# Shaping a minibinder for a thiamine-binding domain protein

The target is a thiamine-binding protein domain-containing protein from Campylobacterales, and the sequence here may be just one domain of it.

Target sequence: MSLSVLVEFAMFPTSPDGRDGAGVSGGVSKIIDMIDKSGVPYKLTPMGTVFECGSMKDALGVIEKAYECLDDCERVYSSLKFDIRKDKSNRLTSKIASVEKTLGREVKH

The site comprises a helix, the exposed edge of a neighbouring strand and nearby loops. The binder, 64 residues long, meets it with its second helix, a strand and the adjoining loops.

Starting binder: SKEELKALIEYLKRELERVKKMGTSESILMFIEALEYLIKFLEKVAKMPIDAVVEVNLDPDDNN

Predicted starting complex, target first:
């Protein structure tokens, strides 16, 4: 049995005292670098990152490492969306392909 | 805030108990396991020295 855990997530430091956004960009970049080096399939978007793991344990492991990238931050916001399917794989690619098949044309992605 | 995270964890624990009453299909058991992992993870986050603001969506109905 295979699982596909698709995670759409955004995580970044916040500051109640109004610190500038340069620290936010550095923290987000560190997280993306970690995800890239982990080898999980992922897609960066303007609003967050989508990645795919074979288990909930592995998906949460990536999210834990993302928090560790920000371990020097006072406050961290995260938005975590999980879509879990049995006996599926490659849903980062196949979900887009399904839309293109229905439309009968390619879409930007 | 830590208070909001604790409230989220308690909400998810109630959802876990509700889902356990829905039956024993393979899909339900898979979702129970995912909820259990998520709750344990959020309890770990609650103990971190950061103020974690967390929004979670775990999708039980979104797909067929």
């Amino acid at each position: 049995m295979s699982l596909s855990v698709l995670v759409e997530f955004a995580m970044f430091p916040t500051s109640p005292d109004g610190r500038d956004g340069a620290g936010v960009s550095g923290g987000v970049s560190k997280i993306i670098d970690m995800i890239d080096k982990s080898g999980v399939p992922y897609k960066l978007t303007p609003m967050g990152t989508v990645f795919e793991c074979g288990s909930m344990k592995d998906a949460l492991g990536v999210i834990e490492k993302a928090y560790e990238c920000l371990d020097d931050c006072e406050r961290v916001y995260s938005s975590l969306k999980f879509d879990i399917r049995k006996d599926k794989s490659n849903r980062l690619t196949s979900k887009i392909a399904s839309v293109e098949k229905t439309l009968g044309r390619e879409v930007k992605h | 805030s830590k208070e909001e995270l604790k409230a989220l964890i308690e909400y998810l624990k109630r959802e876990l108990e509700r889902v356990k009453k829905m039956g024993t299909s393979e899909s339900i058991l898979m979702f129970i396991e995912a909820l259990e992992y998520l709750i344990k993870f959020l309890e770990k986050v609650a103990k971190m020295p950061i103020d974690a603001v967390v929004e979670v969506n775990l999708d039980p109905d979104d797909n067929n």

Every structure and binding change described here is computed by a model that judges predicted interfaces, and none is measured. Each mutant is built on, and compared with, the best design so far, called the template. Mutations are always in the binder, and target residues are identified as such.

## The second helix and the strand

What happens when Glu26 to Asp, Phe41 to Ala and Glu55 to Gly are made together?

Prediction: The modelled interface deteriorates sharply, and the template stays. Phe41 lies against target Leu60, Ile63, Glu64 and Tyr67, whereas alanine reaches only Leu60. The shorter Asp26 loses the salt bridge to target Lys86, and Gly55 gives up contact with target Tyr77 as the pose shifts. Removing the ring is a plausible cost, but the mutations cannot be separated.

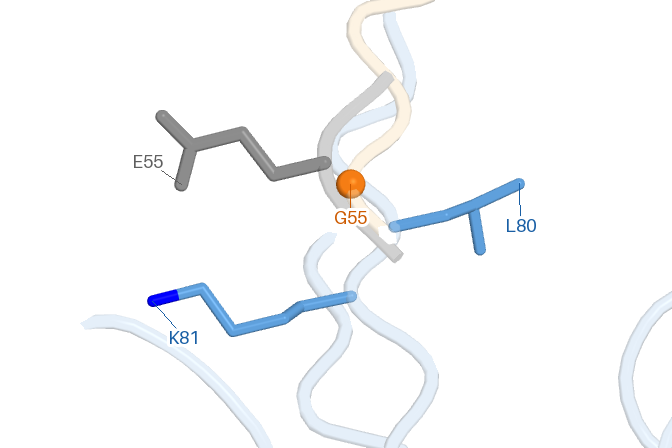
Glu55 to Gly near target Leu80 and Lys81, with the old binder laid onto the new pose, the old side chain gray, the new residue orange and the target's residues blue. In every panel, a dashed line is a polar contact in that particular model; the description keeps to bonds found in a majority of the models.

How does Met30 to Lys, in the second helix, fare alone?

Prediction: Predicted binding is improved, and this mutant becomes the template. Methionine rests on target Leu3 and Ile84, while lysine hydrogen-bonds to the backbone of target Met1. The binder also moves: Phe31 takes over at target Ile84, Ile28 meets target Lys86, Glu26 loses its salt bridge, and the strand pairing slides two residues along the target. The gain may come from this rearrangement as much as from the new bond.

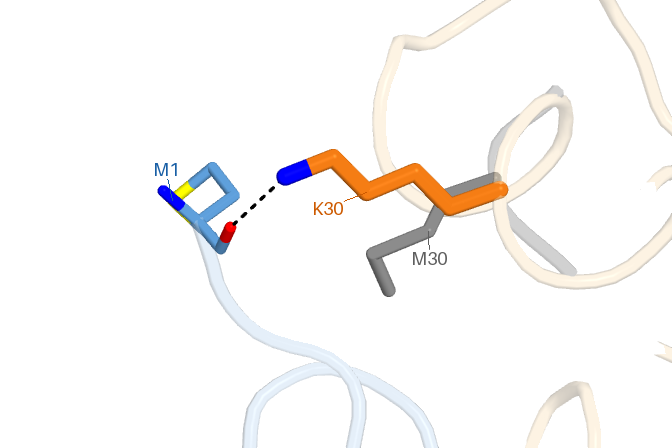
Met30 to Lys beside target Met1, with the old binder laid onto the new pose.

What does Asn57 to His do in the strand?

Prediction: Predicted binding is essentially unchanged, so the template stays. Both residues form backbone hydrogen bonds with target Phe82 and Ile84 and touch target Asp83, and histidine also reaches target Lys81. Strand pairing runs through the main chain, which probably explains the tolerance.

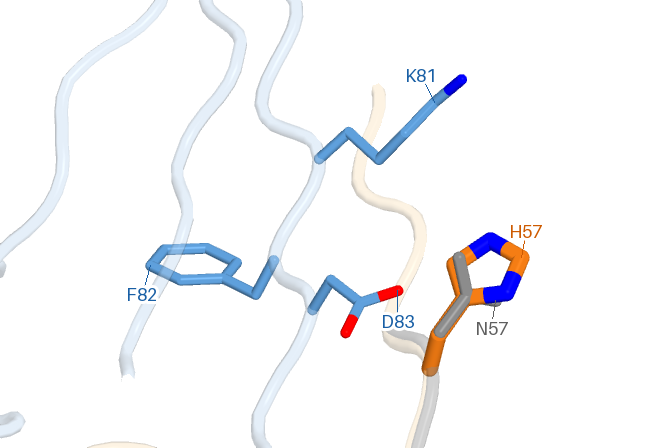
Asn57 to His with target Lys81, Phe82 and Asp83.

## The first helix

Does Lys21 to Ala make a difference?

Prediction: Predicted affinity holds level, and the mutation is not kept. Neither residue makes steady contact with the target. Elsewhere, Ser27 loses a hydrogen bond to target Asp87 at no evident cost.

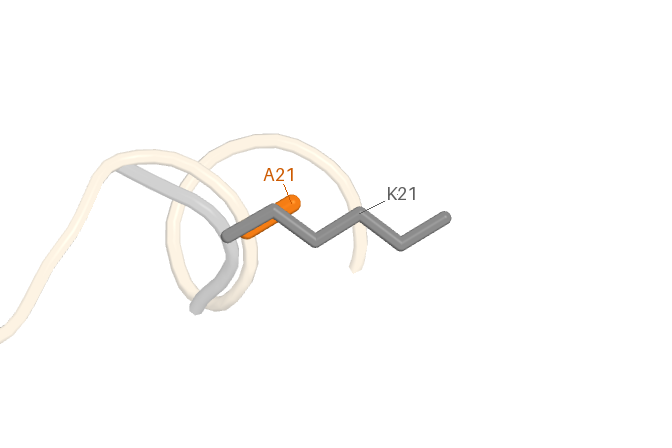
Lys21 to Ala, with no target residue close enough to draw.

And what of reversing the charge, with Lys21 to Glu?

Prediction: The modelled interface is about the same, and Lys21 stays. Glutamate also has no steady target partner. Positive, neutral and negative side chains perform alike, as expected away from the interface.

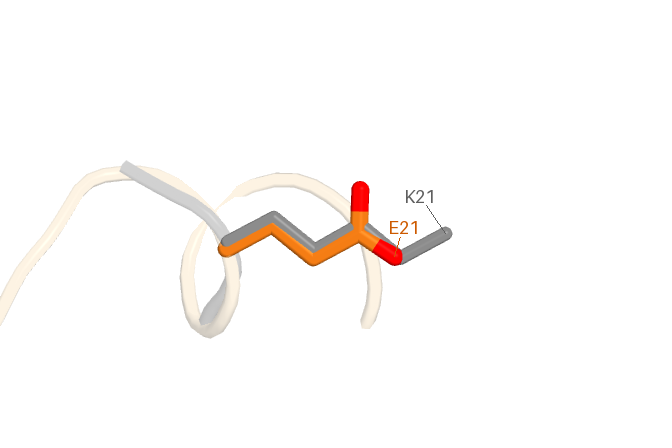
Lys21 to Glu, again with no target residue within drawing range.

## The helical face, strand and tail

What follows from Tyr37 to Arg in the second helix, with Asp61 to Tyr and Asn64 to Ala in the tail?

Prediction: Predicted affinity falls steeply, and the mutant is dropped. Tyr37 covers target Met56 and Lys57, but arginine keeps only Met56 and brings a positive charge toward a region that already has one. Tyr61 and Ala64 merely graze target Arg85, and the residues they replace have little contact either. The pose shifts and Lys30 loses its hydrogen bond. Position 37 is the likeliest cause, though it is not isolated.

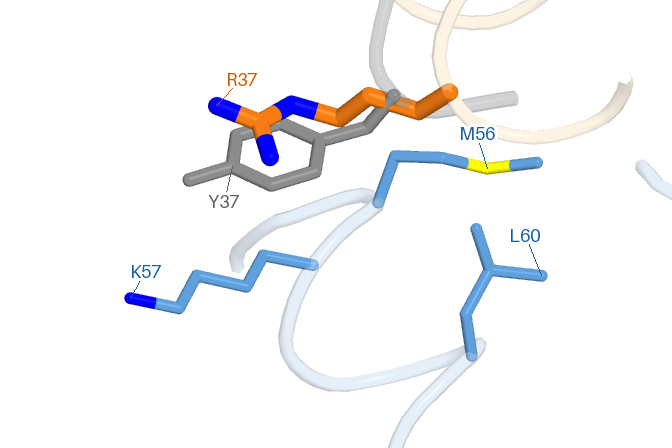
Tyr37 to Arg near target Met56, Lys57 and Leu60.

How do Lys30 to Asn, Phe41 to Tyr and Asp51 to His work together?

Prediction: This combination is predicted to diminish binding and is not kept. Asn30 lacks lysine's reach and loses the bond to target Met1. In the template, Phe41 contacts target Leu60, Glu64 and Leu80, yet tyrosine retains only Leu60, perhaps because its hydroxyl fits poorly in a largely nonpolar spot. His51 preserves the strand's backbone bonds to target Val76 and Ser78, so suspicion falls on the helix mutations.

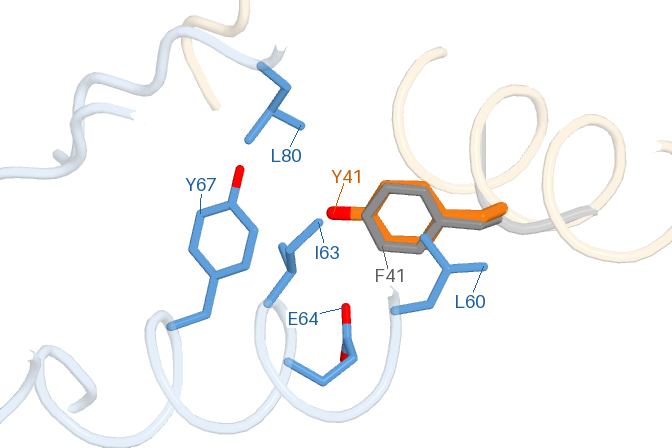
Phe41 to Tyr among target Leu60, Ile63, Glu64, Tyr67 and Leu80.

What if the strand gains an aromatic ring, through Glu55 to Tyr?

Prediction: Predicted binding is neither improved nor reduced, and Glu55 remains. Both residues pair by their backbones with target Leu80 and Phe82 and lie against target Lys81. A negative charge beside that lysine looks useful, but it appears dispensable.

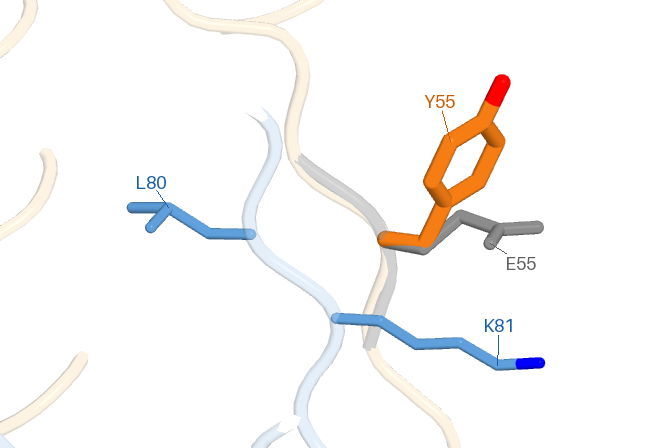
Glu55 to Tyr beside target Leu80 and Lys81.

What is the effect of Tyr37 to Phe, Phe41 to Arg and Val56 to His?

Prediction: Predicted binding is greatly reduced, and the template stands. The model cannot place this mutant with confidence, so its contacts are unknown. In the template, positions 37 and 41 sit on the target helix, and Val56 sits on target Phe82. Putting charged or polar groups where Phe41 and Val56 meet hydrophobic surface may be the trouble.

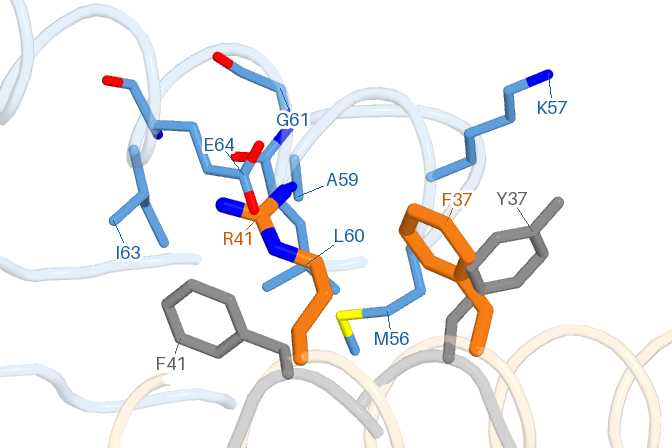
Phe41 to Arg and Tyr37 to Phe, laid onto the template's pose, along the target helix from Met56 to Glu64.

Where do Lys30 to Trp, Val54 to Phe and Asp59 to Ile lead?

Prediction: The modelled interface deteriorates markedly, and none is carried forward. Trp30 spreads over target Met1, Leu3, Ile84 and Lys86, but the hydrogen bond is gone, and Ile28 and Phe31 lose contacts in a shifted pose. Val54 touches target Leu80 and Phe82, while the larger ring exchanges Phe82 for target Tyr67. Position 59 moves from target Arg85 to Asp83. The added bulk seems to displace existing packing.

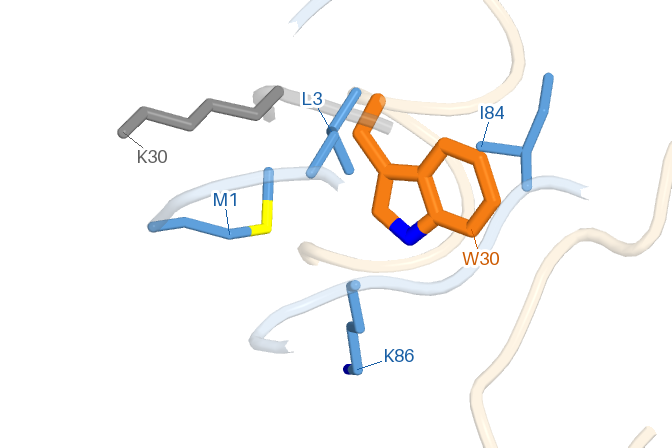
Lys30 to Trp among target Met1, Leu3, Ile84 and Lys86.

## Around target Tyr67

What comes of Val45 to Leu, Ile50 to Val and Asp62 to Gly?

Prediction: The trio is predicted to boost binding, and all three enter the template. Val45 has no steady contact, whereas the longer leucine reaches target Tyr67 from the second helix. In the following loop, Val50 maintains isoleucine's contact with that ring, and Met48 joins in. Gly62 gives up a salt bridge to target Arg85. A fuller hydrophobic cluster is a reasonable explanation, although no single mutation can be credited.

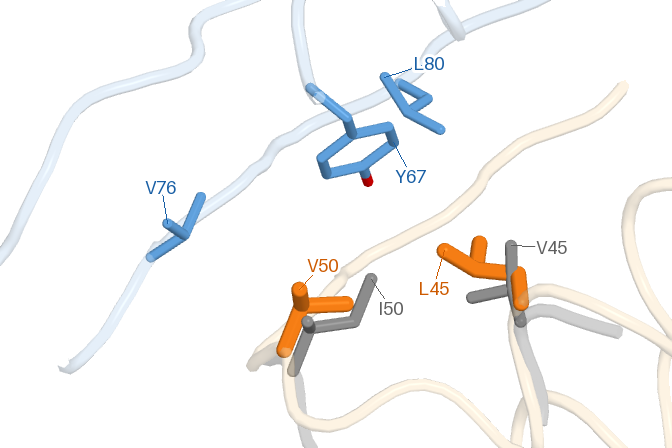
Ile50 to Val and Val45 to Leu near target Tyr67, Val76 and Leu80.

How does the binder respond to Met48 to Gln, Ala52 to Arg and Gly62 to Asn?

Prediction: Predicted affinity falls a long way, so the template is retained. Polar Gln48 leaves target Tyr67, and Arg52 presses on the ring that alanine only brushes. Asn62 loses glycine's faint contact with target Lys86. The pose shifts, costing the Lys30 hydrogen bond and the contact between Tyr37 and target Met56. Disturbing the nonpolar cluster may unsettle the whole helix.

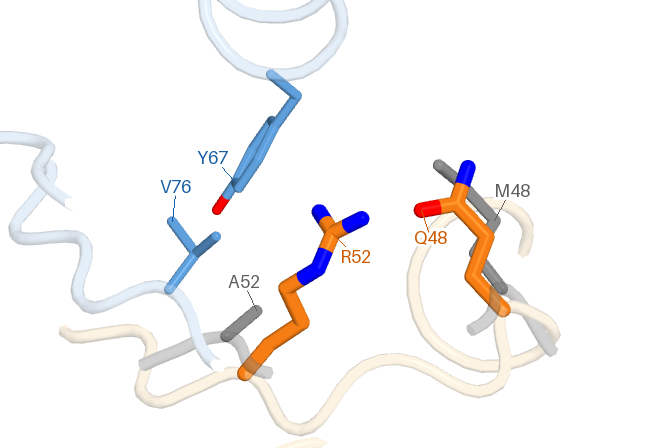
Ala52 to Arg and Met48 to Gln near target Tyr67 and Val76, with the old binder laid onto the new pose.

What about Lys30 to Glu, Leu45 to Phe and Glu55 to Ile?

Prediction: Predicted binding is reduced, and the mutant is set aside. Glutamate cannot donate lysine's hydrogen bond and only skims target Met1, Ser2 and Leu3. Phe45 keeps target Tyr67 and adds target Leu80, while Ile55 preserves the strand contacts. Position 30 is the clearest loss, though the other mutations may contribute.

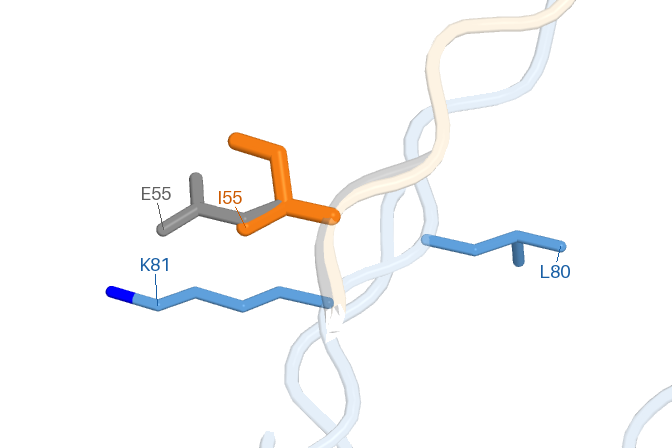
Glu55 to Ile beside target Leu80 and Lys81.

## The strand and its neighbours

Do Leu38 to Met, Glu55 to Thr and Asp61 to Glu change the picture?

Prediction: Predicted affinity barely moves, and the template stays. In the second helix, Met38 spans target Met56 and Phe82 just as leucine does, a like-for-like hydrophobic exchange. Thr55 keeps the strand pairing, and position 61 still only brushes target Lys86. Asp59 loses a backbone bond to target Ile84 without apparent penalty.

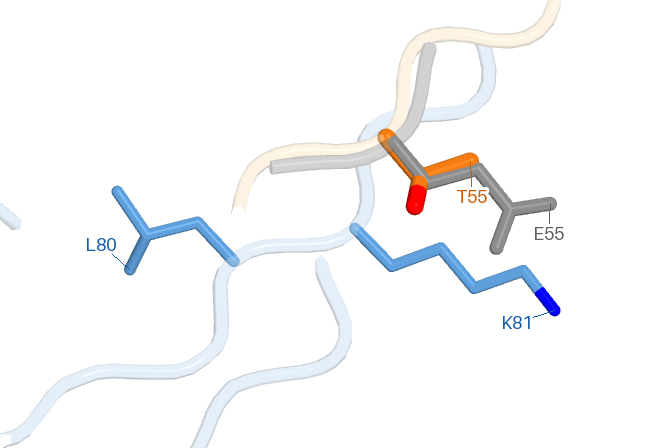
Glu55 to Thr next to target Leu80 and Lys81.

What does Asp61 to Glu do by itself?

Prediction: Predicted binding is effectively unchanged, so Asp61 remains. The longer side chain carries the same charge and comes no nearer to a firm contact with target Lys86.

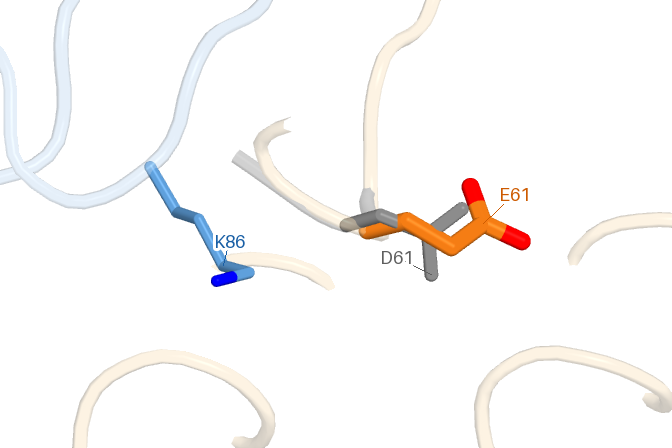
Asp61 to Glu near target Lys86.

How does Asp51 to Val affect the start of the strand?

Prediction: The modelled interface neither improves nor deteriorates, and the mutation is not adopted. Like aspartate and histidine, valine pairs with target Val76 and Ser78 and rests on target Tyr77. An extra hydrogen bond from its backbone to target Ser78 brings no clear benefit.

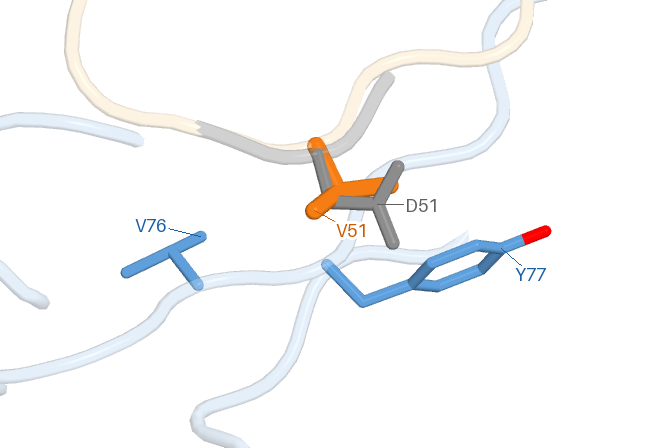
Asp51 to Val with target Val76 and Tyr77.

What happens with Ala52 to Ile, Val54 to Leu and Leu58 to Val, all in the strand?

Prediction: Predicted affinity falls, and the template is kept. Ile52 makes firmer contact than alanine, against target Ser78 and Leu80, but Met48 comes off target Tyr67. Leu54 holds target Leu80 and loses Phe82, while Val58 still touches target Ile84. Every residue remains hydrophobic, which suggests that shape matters on this face of the strand.

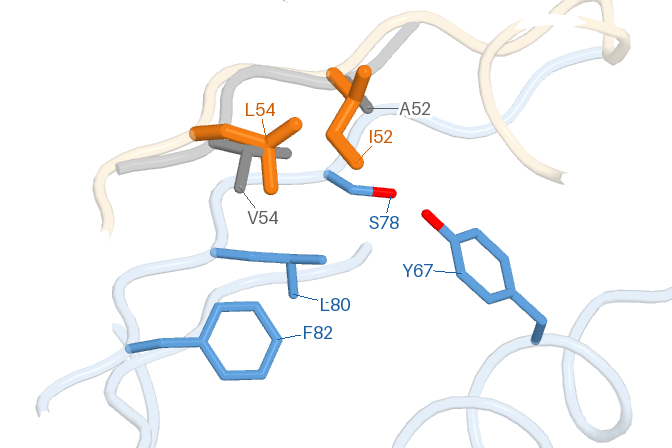
Ala52 to Ile and Val54 to Leu with target Tyr67, Ser78, Leu80 and Phe82.

How does a smaller polar residue fare, with Asn57 to Ser?

Prediction: Predicted binding stays about level, and Asn57 is retained. Serine keeps the pairing with target Phe82 and Ile84 and adds hydrogen bonding to target Arg85. Exposed hydrogen bonds compete with water, which may be why this adds as little as histidine's extra contact does.

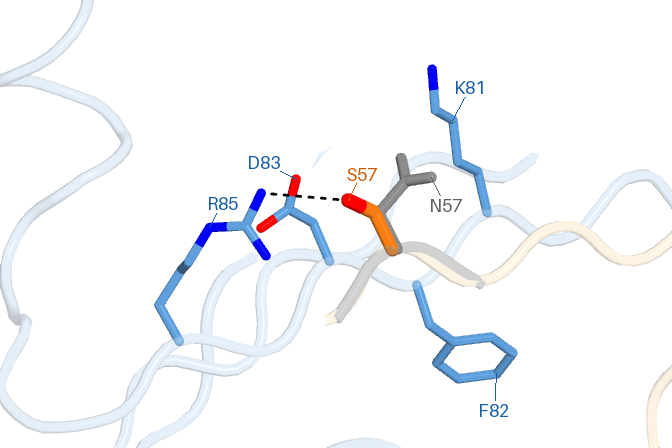
Asn57 to Ser with target Lys81, Phe82, Asp83 and Arg85.

What does Phe31 to Tyr bring to the second helix?

Prediction: Predicted affinity is much the same, and Phe31 stays. Tyrosine keeps target Ile84 and reaches target Lys86, with which Asp59 now forms a salt bridge. Meanwhile, Ser27 loses contact with that lysine and Leu58 leaves target Ile84. The gains and losses may cancel.

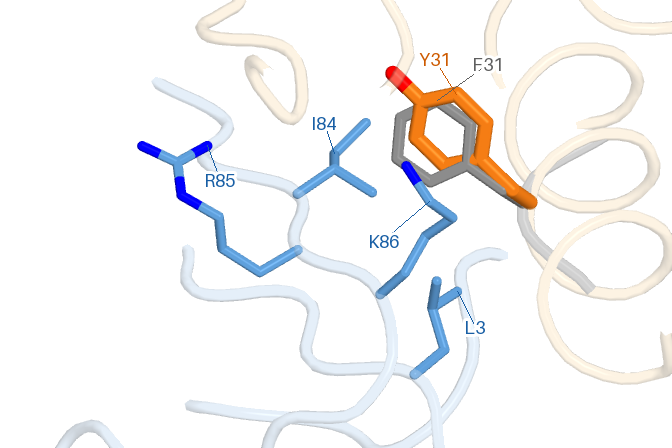
Phe31 to Tyr among target Leu3, Ile84, Arg85 and Lys86.

## What this target wants from a binder

The best design carries Met30 to Lys, Val45 to Leu, Ile50 to Val and Asp62 to Gly. Its predicted binding is greatly improved over the start, and its interface is modelled with confidence.

Final binder: SKEELKALIEYLKRELERVKKMGTSESILKFIEALEYLIKFLEKLAKMPVDAVVEVNLDPDGNN

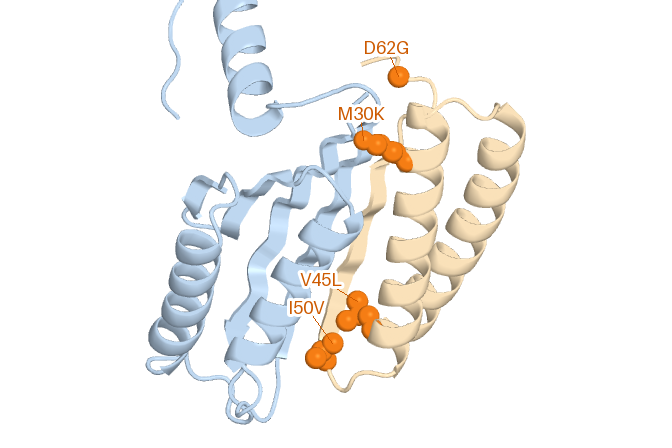
The whole final complex, with the target pale blue, the binder pale orange and side chains that differ from the start as orange spheres.

The predictions favor a strand whose backbone pairs with the target from Val76 to Ile84. Binder positions 51, 55 and 57 accept varied side chains, although glycine at 55 appears only in a much weaker mutant. On the other face, they favor small Ala52, with Val54 and Val56 against target Phe82 and Leu58 against target Ile84.

Along the helix, the preferred set is Tyr37 on target Met56 and Lys57, leucine or methionine at 38, Phe41 on the patch around target Leu60, and phenylalanine or tyrosine at 31. Nonpolar Leu45, Met48 and Val50 surround target Tyr67. Lysine at 30, bonding to the backbone of target Met1, is the only mutation predicted to help when made alone.

The predictions argue against replacing Lys30 or Phe41, enlarging positions 52 and 54, and putting charged or polar residues at the hydrophobic contacts. These cautions rest on combined mutations, so they apply less certainly to any one position.